Client: The target is an SRPBCC family protein from Comamonadaceae, and the sequence may be only one domain of it. The binder is a nanobody, numbered sequentially along the chain shown.

Target sequence: MFTVSCVEDMRCSPLAAFGYAGDYANDSAWRRGVLSMAYESGGPVAPGARTREIFRVMGLRTVILAEVTDYTPGRTAFRTVSGPVRCDGSREFCAGPLGTRFTYTLNVRDTGPFRPLEPLISFLLARQVPADLRRLKLRLEAGL
Starting binder sequence: EVQLVESGGGLVQAGGSLRLSCVASGITFNYFQIAWYRQPPGNERDWVATIRVIGTDYADSVKGRFTVSRDNAKNTLYLQMNSLEPEDTATYYCWDQVLLIWGQGTLVTVSS

A model of the two together, with the target as the first chain:
Amino acid sequence: MFTVSCVEDMRCSPLAAFGYAGDYANDSAWRRGVLSMAYESGGPVAPGARTREIFRVMGLRTVILAEVTDYTPGRTAFRTVSGPVRCDGSREFCAGPLGTRFTYTLNVRDTGPFRPLEPLISFLLARQVPADLRRLKLRLEAGL
Amino acid sequence: EVQLVESGGGLVQAGGSLRLSCVASGITFNYFQIAWYRQPPGNERDWVATIRVIGTDYADSVKGRFTVSRDNAKNTLYLQMNSLEPEDTATYYCWDQVLLIWGQGTLVTVSS
């Protein structure tokens, strides 16, 4: 098991950043590999809401189901319900030097059948997560 | 203080149209997800539509008949309701998903 945590300072208000990146349905716009992300109930974000993510890695499509575990002003968190790996994560949006300080945390609890590859997975995520946050930053700073 | 105020409700005959407004004060809509909910008499609030920073989503029961739009200069969210049915009778609320606040509601009555 391992954790990836990344901080990104962005030139936008914390409320604007939270409104965009706190809504999981927008994830396909800034997280590489996410082909689609939608709420199963069709409603807005709330604790207990379930997301269905279609993710592609190396040409393979996989379905990840997650549940929102926390949704309060400036913070949201989730845990996986179904998928190839078990993880949980959080997104925190605070005032920062450029406007917003965004803290993205991903806890990978069990890589299941991929446990022998965990060092490689950790290395790849440690590179991909900062790149995803930079894409988010560029979108938010451009006014979307 | 941030407030959401709905207006434009009223009595309309089946097949008719109505446009609801949700005016925000103290906040700019450009960066916030806002939703429309409705509460039919004697029932719980149901989700109707969500305008996101990018894109919109609709409940199946209103797709093709209702349209959400926004005017950021006026901090106003609109719900255009066409082809109204008696089942659309409800108090309509707007809800700010970022601030977790509700408006006070506007009543829509659709007569046969």
């Amino acid at each position: 098991m391992f954790t990836v945590s990344c901080v990104e300072d962005m030139r936008c208000s914390p409320l604007a950043a939270f409104g965009y990146a706190g809504d999981y349905a927008n994830d396909s716009a800034w997280r590489r590999g996410v082909l689609s992300m939608a709420y199963e109930s069709g409603g807005p974000v709330a604790p207990g809401a379930r997301t269905r993510e279609i993710f592609r890695v190396m040409g393979l499509r996989t379905v990840i189901l997650a549940e929102v575990t926390d949704y309060t002003p400036g913070r949201t968190a989730f845990r996986t319900v179904s998928g190839p790996v078990r993880c949980d994560g959080s997104r925190e949006f605070c005032a920062g030097p450029l406007g917003t300080r965004f803290t993205y945390t991903l806890n990978v609890r069990d890589t299941g059948p991929f446990r022998p590859l965990e060092p490689l997975i950790s290395f790849l995520l440690a590179r991909q997560v900062p790149a995803d946050l930079r894409r988010l930053k560029l979108r938010l700073e451009a006014g979307l | 203080e941030v407030q959401l105020v709905e207006s434009g409700g009223g009595l309309v005959q089946a097949g008719g149209s109505l446009r609801l407004s949700c005016v925000a004060s103290g906040i700019t809509f450009n960066y916030f997800q806002i939703a429309w909910y409705r509460q039919p008499p004697g029932n719980e609030r149901d989700w109707v539509a969500t305008i996101r920073v990018i894109g919109t989503d609709y409940a199946d029961s209103v797709k093709g008949r209702f349209t959400v739009s926004r005017d950021n200069a006026k901090n106003t969210l609109y719900l255009q309701m066409n082809s109204l049915e008696p089942e659309d009778t409800a108090t309509y609320y707007c809800w700010d998903q970022v601030l977790l606040i509700w408006g006070q509601g506007t009543l829509v009555t659709v007569s046969s």

Consultant: Every structure and every effect on binding discussed here comes from computer prediction; none is a laboratory measurement.

Client: Rate Ile27Phe, Gln33Tyr and Val98Ala, made together, as a modification to the binder's binding.

Consultant: Harmful, most likely, by a plain margin, so the starting sequence remains the working design. There, binder Ile27 lightly touches target Leu15, Gln33 in CDR1 rests against Asp23, and Val98 in CDR3 meets Leu15. The variant has no dependable predicted placement, so its new contacts are unknown. With three mutations at once, the blame can't be divided.

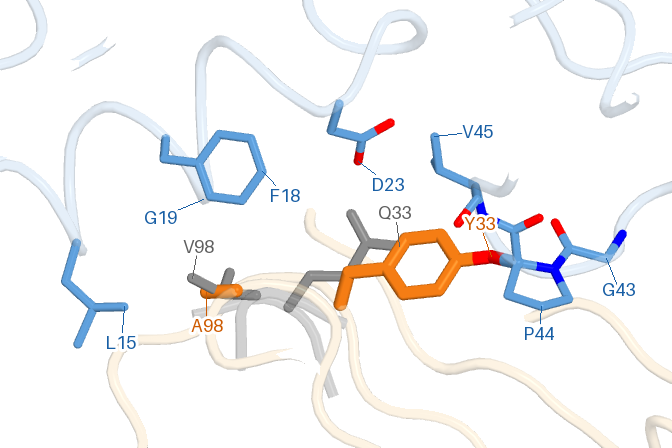
Gln33Tyr and Val98Ala, with old side chains in gray, new ones in orange and target residues Leu15, Phe18, Gly19, Asp23, Gly43, Pro44 and Val45 in blue. Dashes in these pictures mark polar contacts in a single prediction; the text goes by what most predictions agree on, which may be fewer bonds.

Client: When you have a moment, I would like to know how the Ile54Tyr plus Leu99Asn variant compares with the working design in its affinity for the target.

Consultant: It is predicted to fall far short, and is not carried forward. Ile54, in CDR2, has no steady target contact beforehand, while Leu99, in CDR3, sits against target Leu15. Asparagine is polar, so it probably replaces that greasy contact poorly. Still, the mutations come as a pair, and the model gives no reliable pose for them.

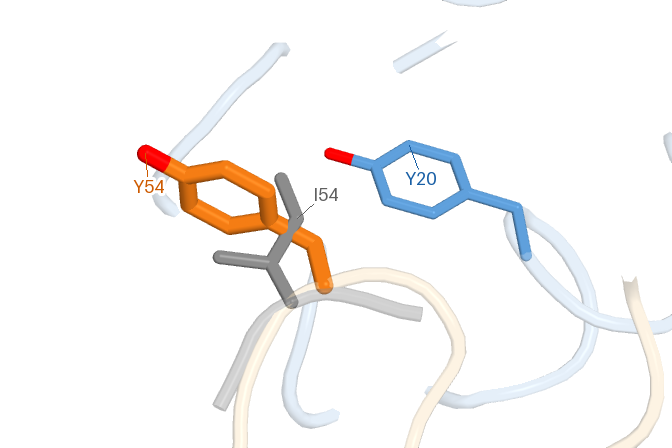
Ile54Tyr beside target Tyr20.

Client: Does Gln97Phe sacrifice binding strength?

Consultant: Yes, the predicted strength drops plainly, and the working design stays. Gln97, in CDR3, lies against target Pro44, Val45 and Tyr71. Its side chain hydrogen-bonds to the backbone of Val45, and its own backbone bonds to Tyr71. Phenylalanine's side chain can't form hydrogen bonds of that kind, which may be the cost, though the variant's pose is uncertain.

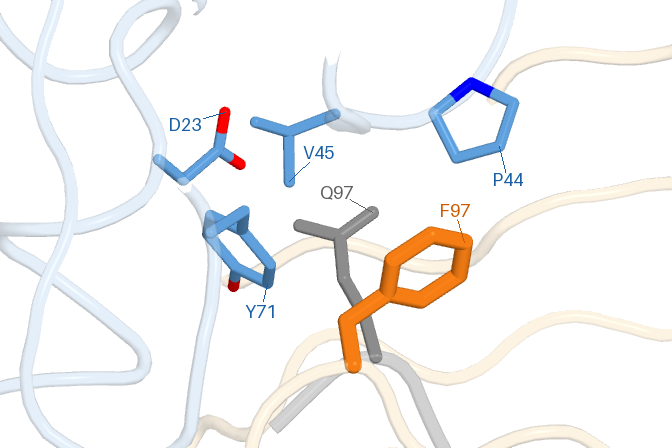
Gln97Phe near target Asp23, Pro44, Val45 and Tyr71.

Client: Would Tyr31Phe, Gln33Pro and Leu100Lys together hurt the binder's grip on the target?

Consultant: No, the model expects a better grip, and this becomes the working design. Residue 31, in CDR1, touches only target Ala16 as tyrosine; as phenylalanine it also reaches Leu140, Gly143 and Leu144. Pro33 lightly meets Gly19 and Asp23. Lys100 keeps only a faint contact with Tyr71, where leucine also covered Thr72 and Pro73. Elsewhere, Ile54 gains Asn26 and Trp47 loses Pro44. The wider nonpolar contact at 31 may help, but no single mutation can claim the gain.

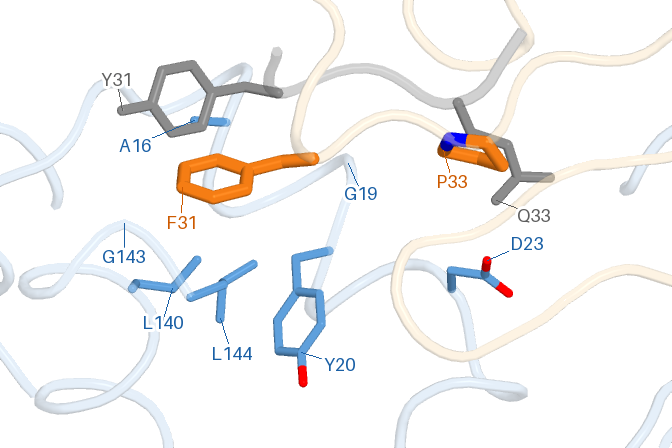
Tyr31Phe and Gln33Pro near target Ala16, Gly19, Tyr20, Asp23, Leu140, Gly143 and Leu144.

Client: What's Ile54Tyr, now on its own, likely to do to binding?

Consultant: Likely diminish it, and by a lot, so it is dropped. The contacts don't explain why. Ile54 rests against target Asn26; the tyrosine is modelled touching Tyr20, Asn26 and Ala29, with a hydrogen bond to Arg139. The only listed loss is Tyr37's contact with Pro44. A longer contact list doesn't guarantee a better prediction.

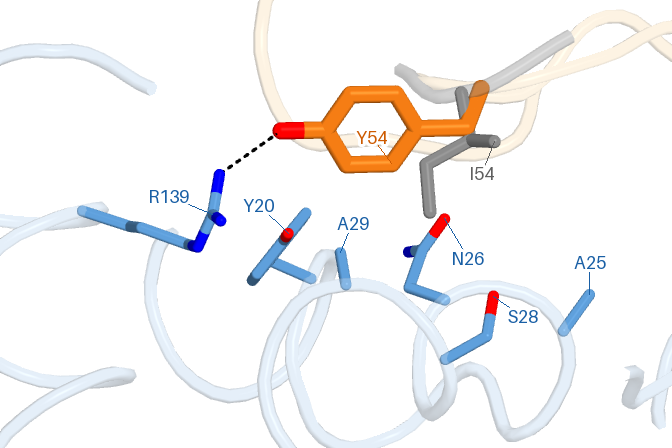
Ile54Tyr near target Tyr20, Ala25, Asn26, Ser28, Ala29 and Arg139.

Client: Rate Phe32Tyr with Pro33Leu as a modification to the binder's binding.

Consultant: Harmful, most likely, and severely; the working design is unchanged. Phe32, in CDR1, sits against target Leu15 and Gly19, next to Pro33's light contacts with Gly19 and Asp23. Tyrosine brings a polar hydroxyl to a largely nonpolar spot, a possible problem. The partner mutation could equally be responsible, and no trustworthy pose settles it.

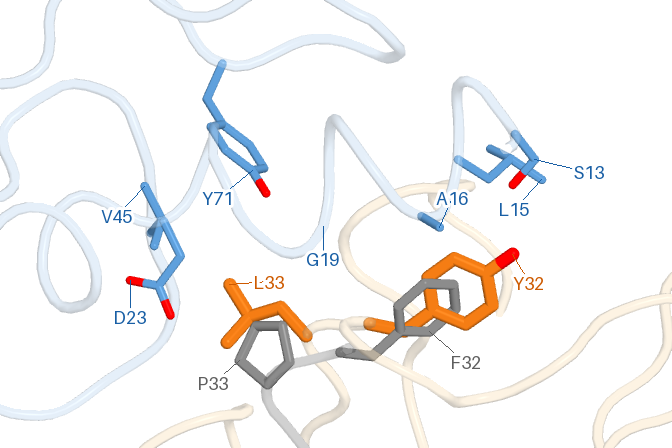
Phe32Tyr and Pro33Leu near target Ser13, Leu15, Ala16, Gly19, Asp23, Val45 and Tyr71.

Client: When you have a moment, how does the Phe32Tyr, Arg52Phe and Leu99Ile variant compare with the working design in its affinity for the target?

Consultant: It is predicted to fall far short, and is set aside. Arg52, in CDR2, forms a salt bridge with target Asp23 and lies along Ala25 and Tyr39. Phenylalanine has no charge, so it can't keep that salt bridge, a likely part of the loss. Phe32 and Leu99, which both meet Leu15, change too, so the shares remain unknown.

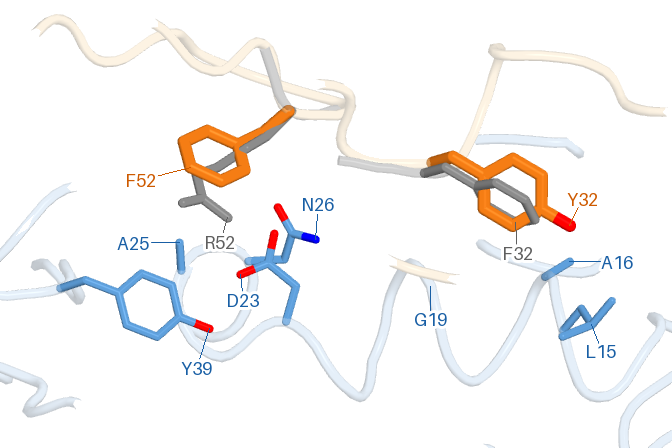
Arg52Phe and Phe32Tyr, laid onto the earlier design's pose, near target Leu15, Ala16, Gly19, Asp23, Ala25, Asn26 and Tyr39.

Client: Does combining Phe31Leu, Thr50Ser and Arg52Lys sacrifice binding strength?

Consultant: Yes, a great deal of it, according to the model, and the working design holds. Phe31 touches target Ala16, Leu140, Gly143 and Leu144; Thr50 only grazes Gly42; Arg52 pairs with Asp23. Lysine keeps the positive charge, so lost charge can't be the reason. Leucine does lack phenylalanine's aromatic ring, which may matter, but the trio isn't separated.

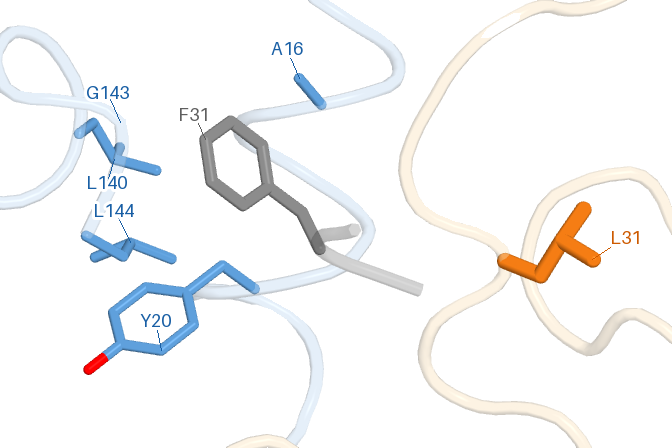
Phe31Leu, laid onto the earlier design's pose, near target Ala16, Tyr20, Leu140, Gly143 and Leu144.

Client: Would Pro33Glu hurt the binder's grip on the target?

Consultant: Yes, it is expected to weaken binding severely, and it is not kept. This is a single mutation, so the effect belongs to it. Pro33 lightly touches target Gly19 and Asp23. Glutamate would put a negative charge near the negative Asp23, and repulsion is a reasonable inference, although the new side chain's position isn't predicted with confidence.

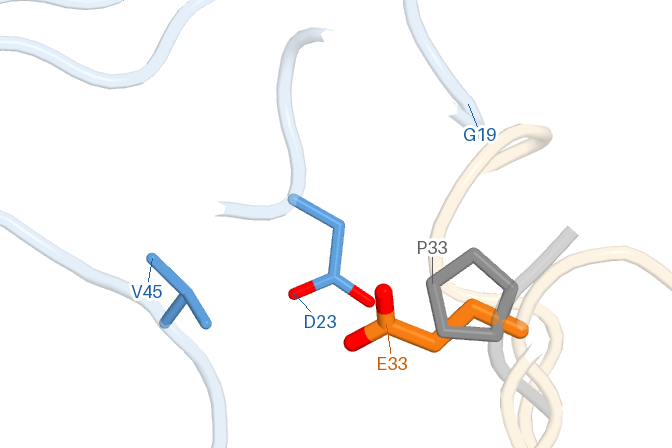
Pro33Glu, laid onto the earlier design's pose, near target Gly19, Asp23 and Val45.

Client: What's Arg52Ile plus Lys100Ala likely to do to binding?

Consultant: Likely diminish it, again by a large predicted margin; the working design stays. Isoleucine is uncharged and can't maintain Arg52's salt bridge with target Asp23. Lys100 has only a slight contact with Tyr71 to lose, so position 52 is the likelier culprit, though the pair doesn't prove it.

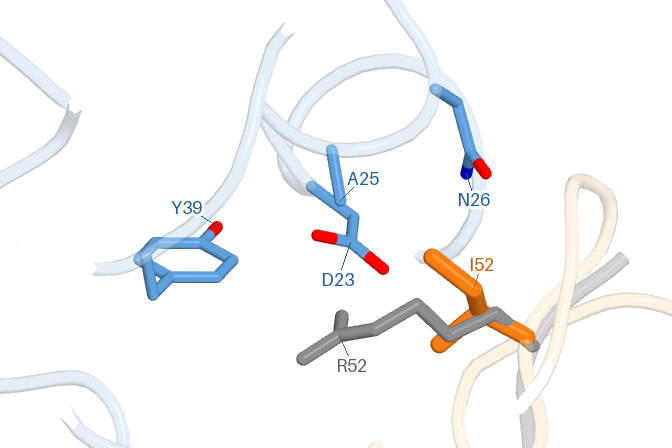
Arg52Ile, laid onto the earlier design's pose, near target Asp23, Ala25, Asn26 and Tyr39.

Client: Rate Phe32Val as a modification to the binder's binding.

Consultant: Harmful, most likely, to a plain rather than drastic degree, so it goes no further. Phe32 contacts target Leu15 and Gly19. Valine is modelled losing Leu15 and keeping only a light touch on Gly19. It is nonpolar too, but smaller, and probably leaves that surface undercovered.

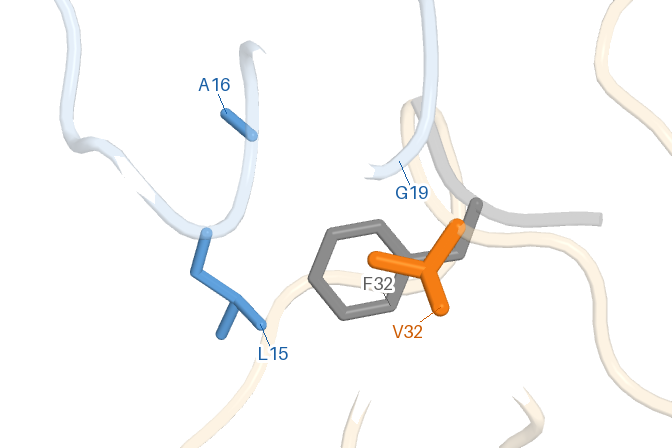
Phe32Val near target Leu15, Ala16 and Gly19.

Client: When you have a moment, I would like to know how the Leu99Phe variant compares with the working design in its affinity for the target.

Consultant: It is predicted to fall far short, so Leu99 stays. The contacts offer no explanation: phenylalanine still meets target Leu15, the backbone of binder Phe31 gains a hydrogen bond with the backbone of Tyr20, and Pro33 settles against Asp23. Phenylalanine is bulkier than leucine, but nothing listed shows that size is the fault.

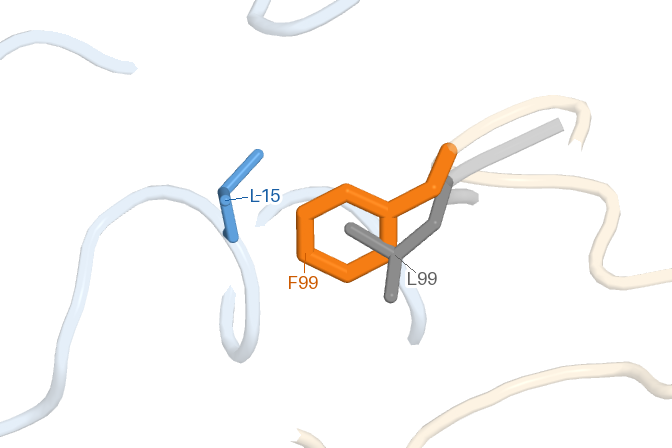
Leu99Phe beside target Leu15.

Client: Does Val53Pro sacrifice binding strength?

Consultant: No, predicted strength improves greatly, and this single mutation enters the working design. Val53, in CDR2, touches target Tyr20; Pro53 keeps that and adds Leu144, a nonpolar match that may contribute. Elsewhere, Pro33 now rests against Asp23, Val98 reaches Gly19, and Tyr37's side chain bonds to the backbone of Gly42. In exchange, Trp47 loses Gly43, and Gln97 loses its bond to the backbone of Val45.

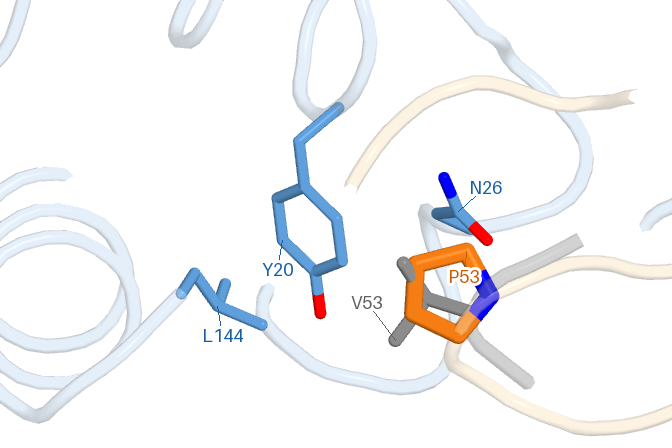
Val53Pro near target Tyr20, Asn26 and Leu144.

Client: Would Ile27Thr, Phe32Tyr and Arg52Lys together hurt the binder's grip on the target?

Consultant: Yes, the model expects far weaker binding, and the working design stands. Phe32 covers target Leu15 and Gly19, while Arg52 pairs with Asp23 and touches Ala25 and Tyr39. Lysine retains the charge, so charge alone doesn't account for the result. Ile27 makes only slight contact with Leu15. The variant's pose is unreliable, and its three effects can't be untangled.

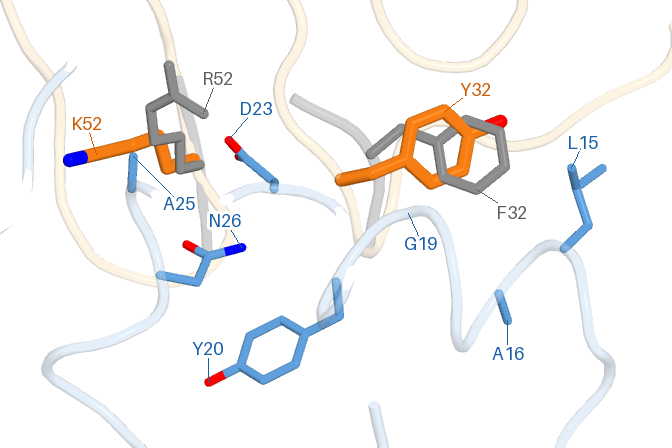
Arg52Lys and Phe32Tyr, laid onto the earlier design's pose, near target Leu15, Ala16, Gly19, Tyr20, Asp23, Ala25 and Asn26.

Client: What's Gln97Asn with Val98Ala likely to do to binding?

Consultant: Likely enhance it, by a plain margin, and both mutations are carried forward. Gln97 hydrogen-bonds with target Asp23 and Tyr71 and touches Val45 and Tyr71. Asn97 instead meets Pro44 and bonds through its side chain to the backbone of Val45; it keeps a polar amide, which probably suits this spot. Ala98 retains Phe18 but loses Leu15 and Gly19. Asn30's side chain gains a bond to the backbone of Gly143, while Tyr37 loses its contacts with Gly42 and Pro44. The pair shares the credit.

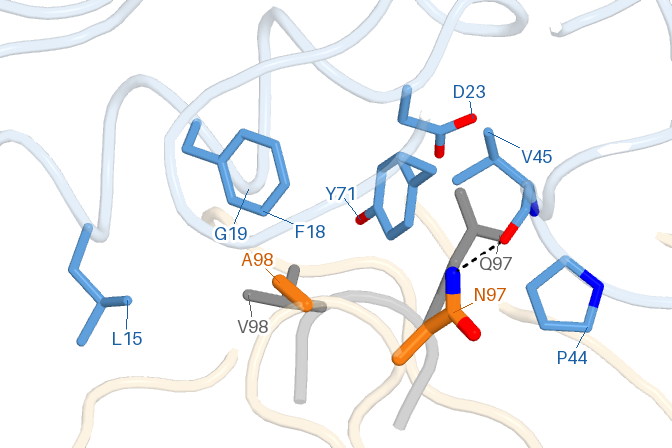
Gln97Asn and Val98Ala near target Leu15, Phe18, Gly19, Asp23, Pro44, Val45 and Tyr71.

Client: Rate Asn30Ser plus Leu99Trp as a modification to the binder's binding.

Consultant: Harmful, most likely, and strongly so; neither is kept. Asn30, in CDR1, bonds through its side chain to the backbone of target Gly143, and Leu99 sits against Leu15. Tryptophan is much larger than leucine and may not fit there, but the serine change could also contribute, and the predicted pose is too uncertain to tell.

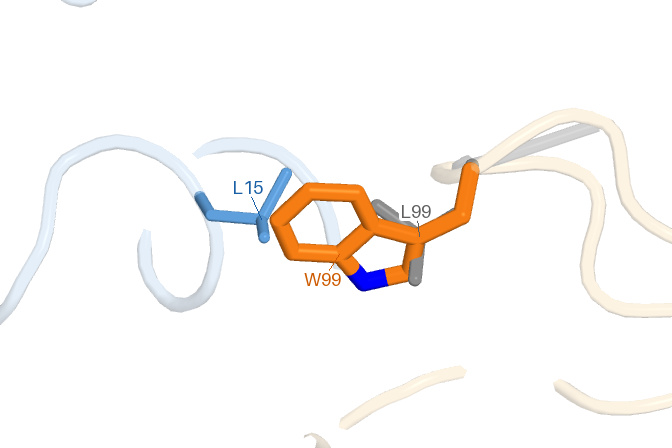
Leu99Trp, laid onto the earlier design's pose, beside target Leu15.

Client: When you have a moment, how does the Phe32Ile, Arg52Leu and Asn97Gln variant compare with the working design in its affinity for the target?

Consultant: It is predicted to fall far short, leaving the working design in place. Phe32 touches target Leu15, Ala16 and Gly19; Arg52 pairs with Asp23; Asn97 bonds to the backbone of Val45. Leucine can't replace arginine's charge, a probable cost, but all three positions change together.

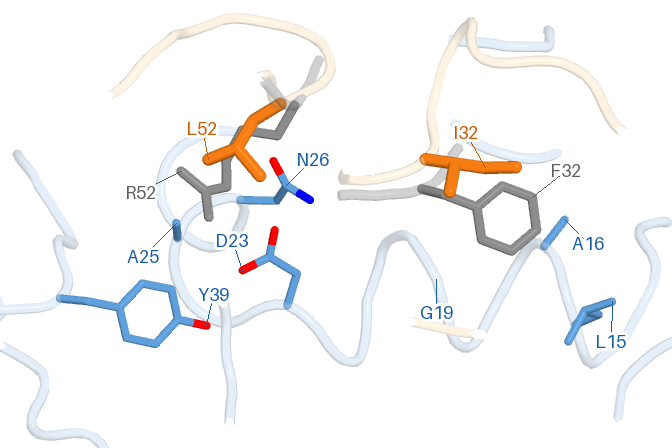
Arg52Leu and Phe32Ile, laid onto the earlier design's pose, near target Leu15, Ala16, Gly19, Asp23, Ala25, Asn26 and Tyr39.

Client: Does the combination of Phe31Tyr, Ile54Glu and Ala98Val sacrifice binding strength?

Consultant: No, predicted strength improves plainly, and the trio is carried forward. Tyr31 still meets target Ala16, Leu140 and Leu144, and its side chain adds a hydrogen bond to the backbone of Leu140. Glu54 forms a salt bridge with Arg139 and hydrogen bonds with Tyr20 and Asn26, where isoleucine only touched Ala25 and Asn26. Val98 regains Leu15 beside Phe18. Asn30 loses its bond to Gly143. Opposite charges at 54 and Arg139 plausibly help, but the credit is shared.

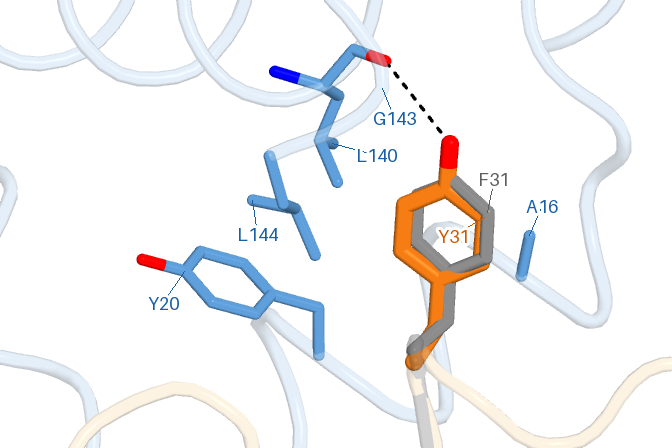
Phe31Tyr near target Ala16, Tyr20, Leu140, Gly143 and Leu144.

Client: So which design is the overall best?

Consultant: This last one. It is predicted to bind far better than the start, with a confidently modelled interface. Against the starting sequence it carries Gln33Pro, Val53Pro, Ile54Glu, Gln97Asn and Leu100Lys.

Final binder sequence: EVQLVESGGGLVQAGGSLRLSCVASGITFNYFPIAWYRQPPGNERDWVATIRPEGTDYADSVKGRFTVSRDNAKNTLYLQMNSLEPEDTATYYCWDNVLKIWGQGTLVTVSS

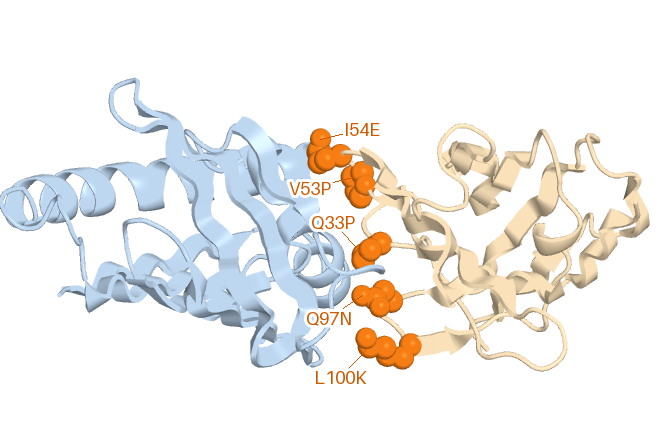
The whole final complex, with the target pale blue, the binder pale orange and side chains that differ from the start as orange spheres.

Client: What does this target want from a binder?

Consultant: The predictions favor a nonpolar core flanked by well-placed charges. At 32, keep phenylalanine against target Leu15 and Gly19: valine alone does worse, and tyrosine and isoleucine appear only in losing combinations. At 99, keep leucine; phenylalanine alone is sharply worse, even with Leu15 still in contact.

At 52, arginine facing Asp23 looks important. Every combination replacing it loses, including those with lysine, though none isolates it. At 33, proline is favored, and glutamate near Asp23 is best avoided. At 53, proline has the clearest support, as a single change with a large predicted gain.

At 54, glutamate can pair with Arg139, though its benefit is not isolated; tyrosine alone is strongly disfavored. At 31, an aromatic side chain seems suitable, since phenylalanine and tyrosine both appear in improved combinations. At 97, favor a polar amide over phenylalanine, with asparagine in the best design. At 98, valine and alanine each appear in improved combinations, so a small nonpolar residue seems enough. Position 100 touches the target only lightly as lysine, and its own effect remains unresolved.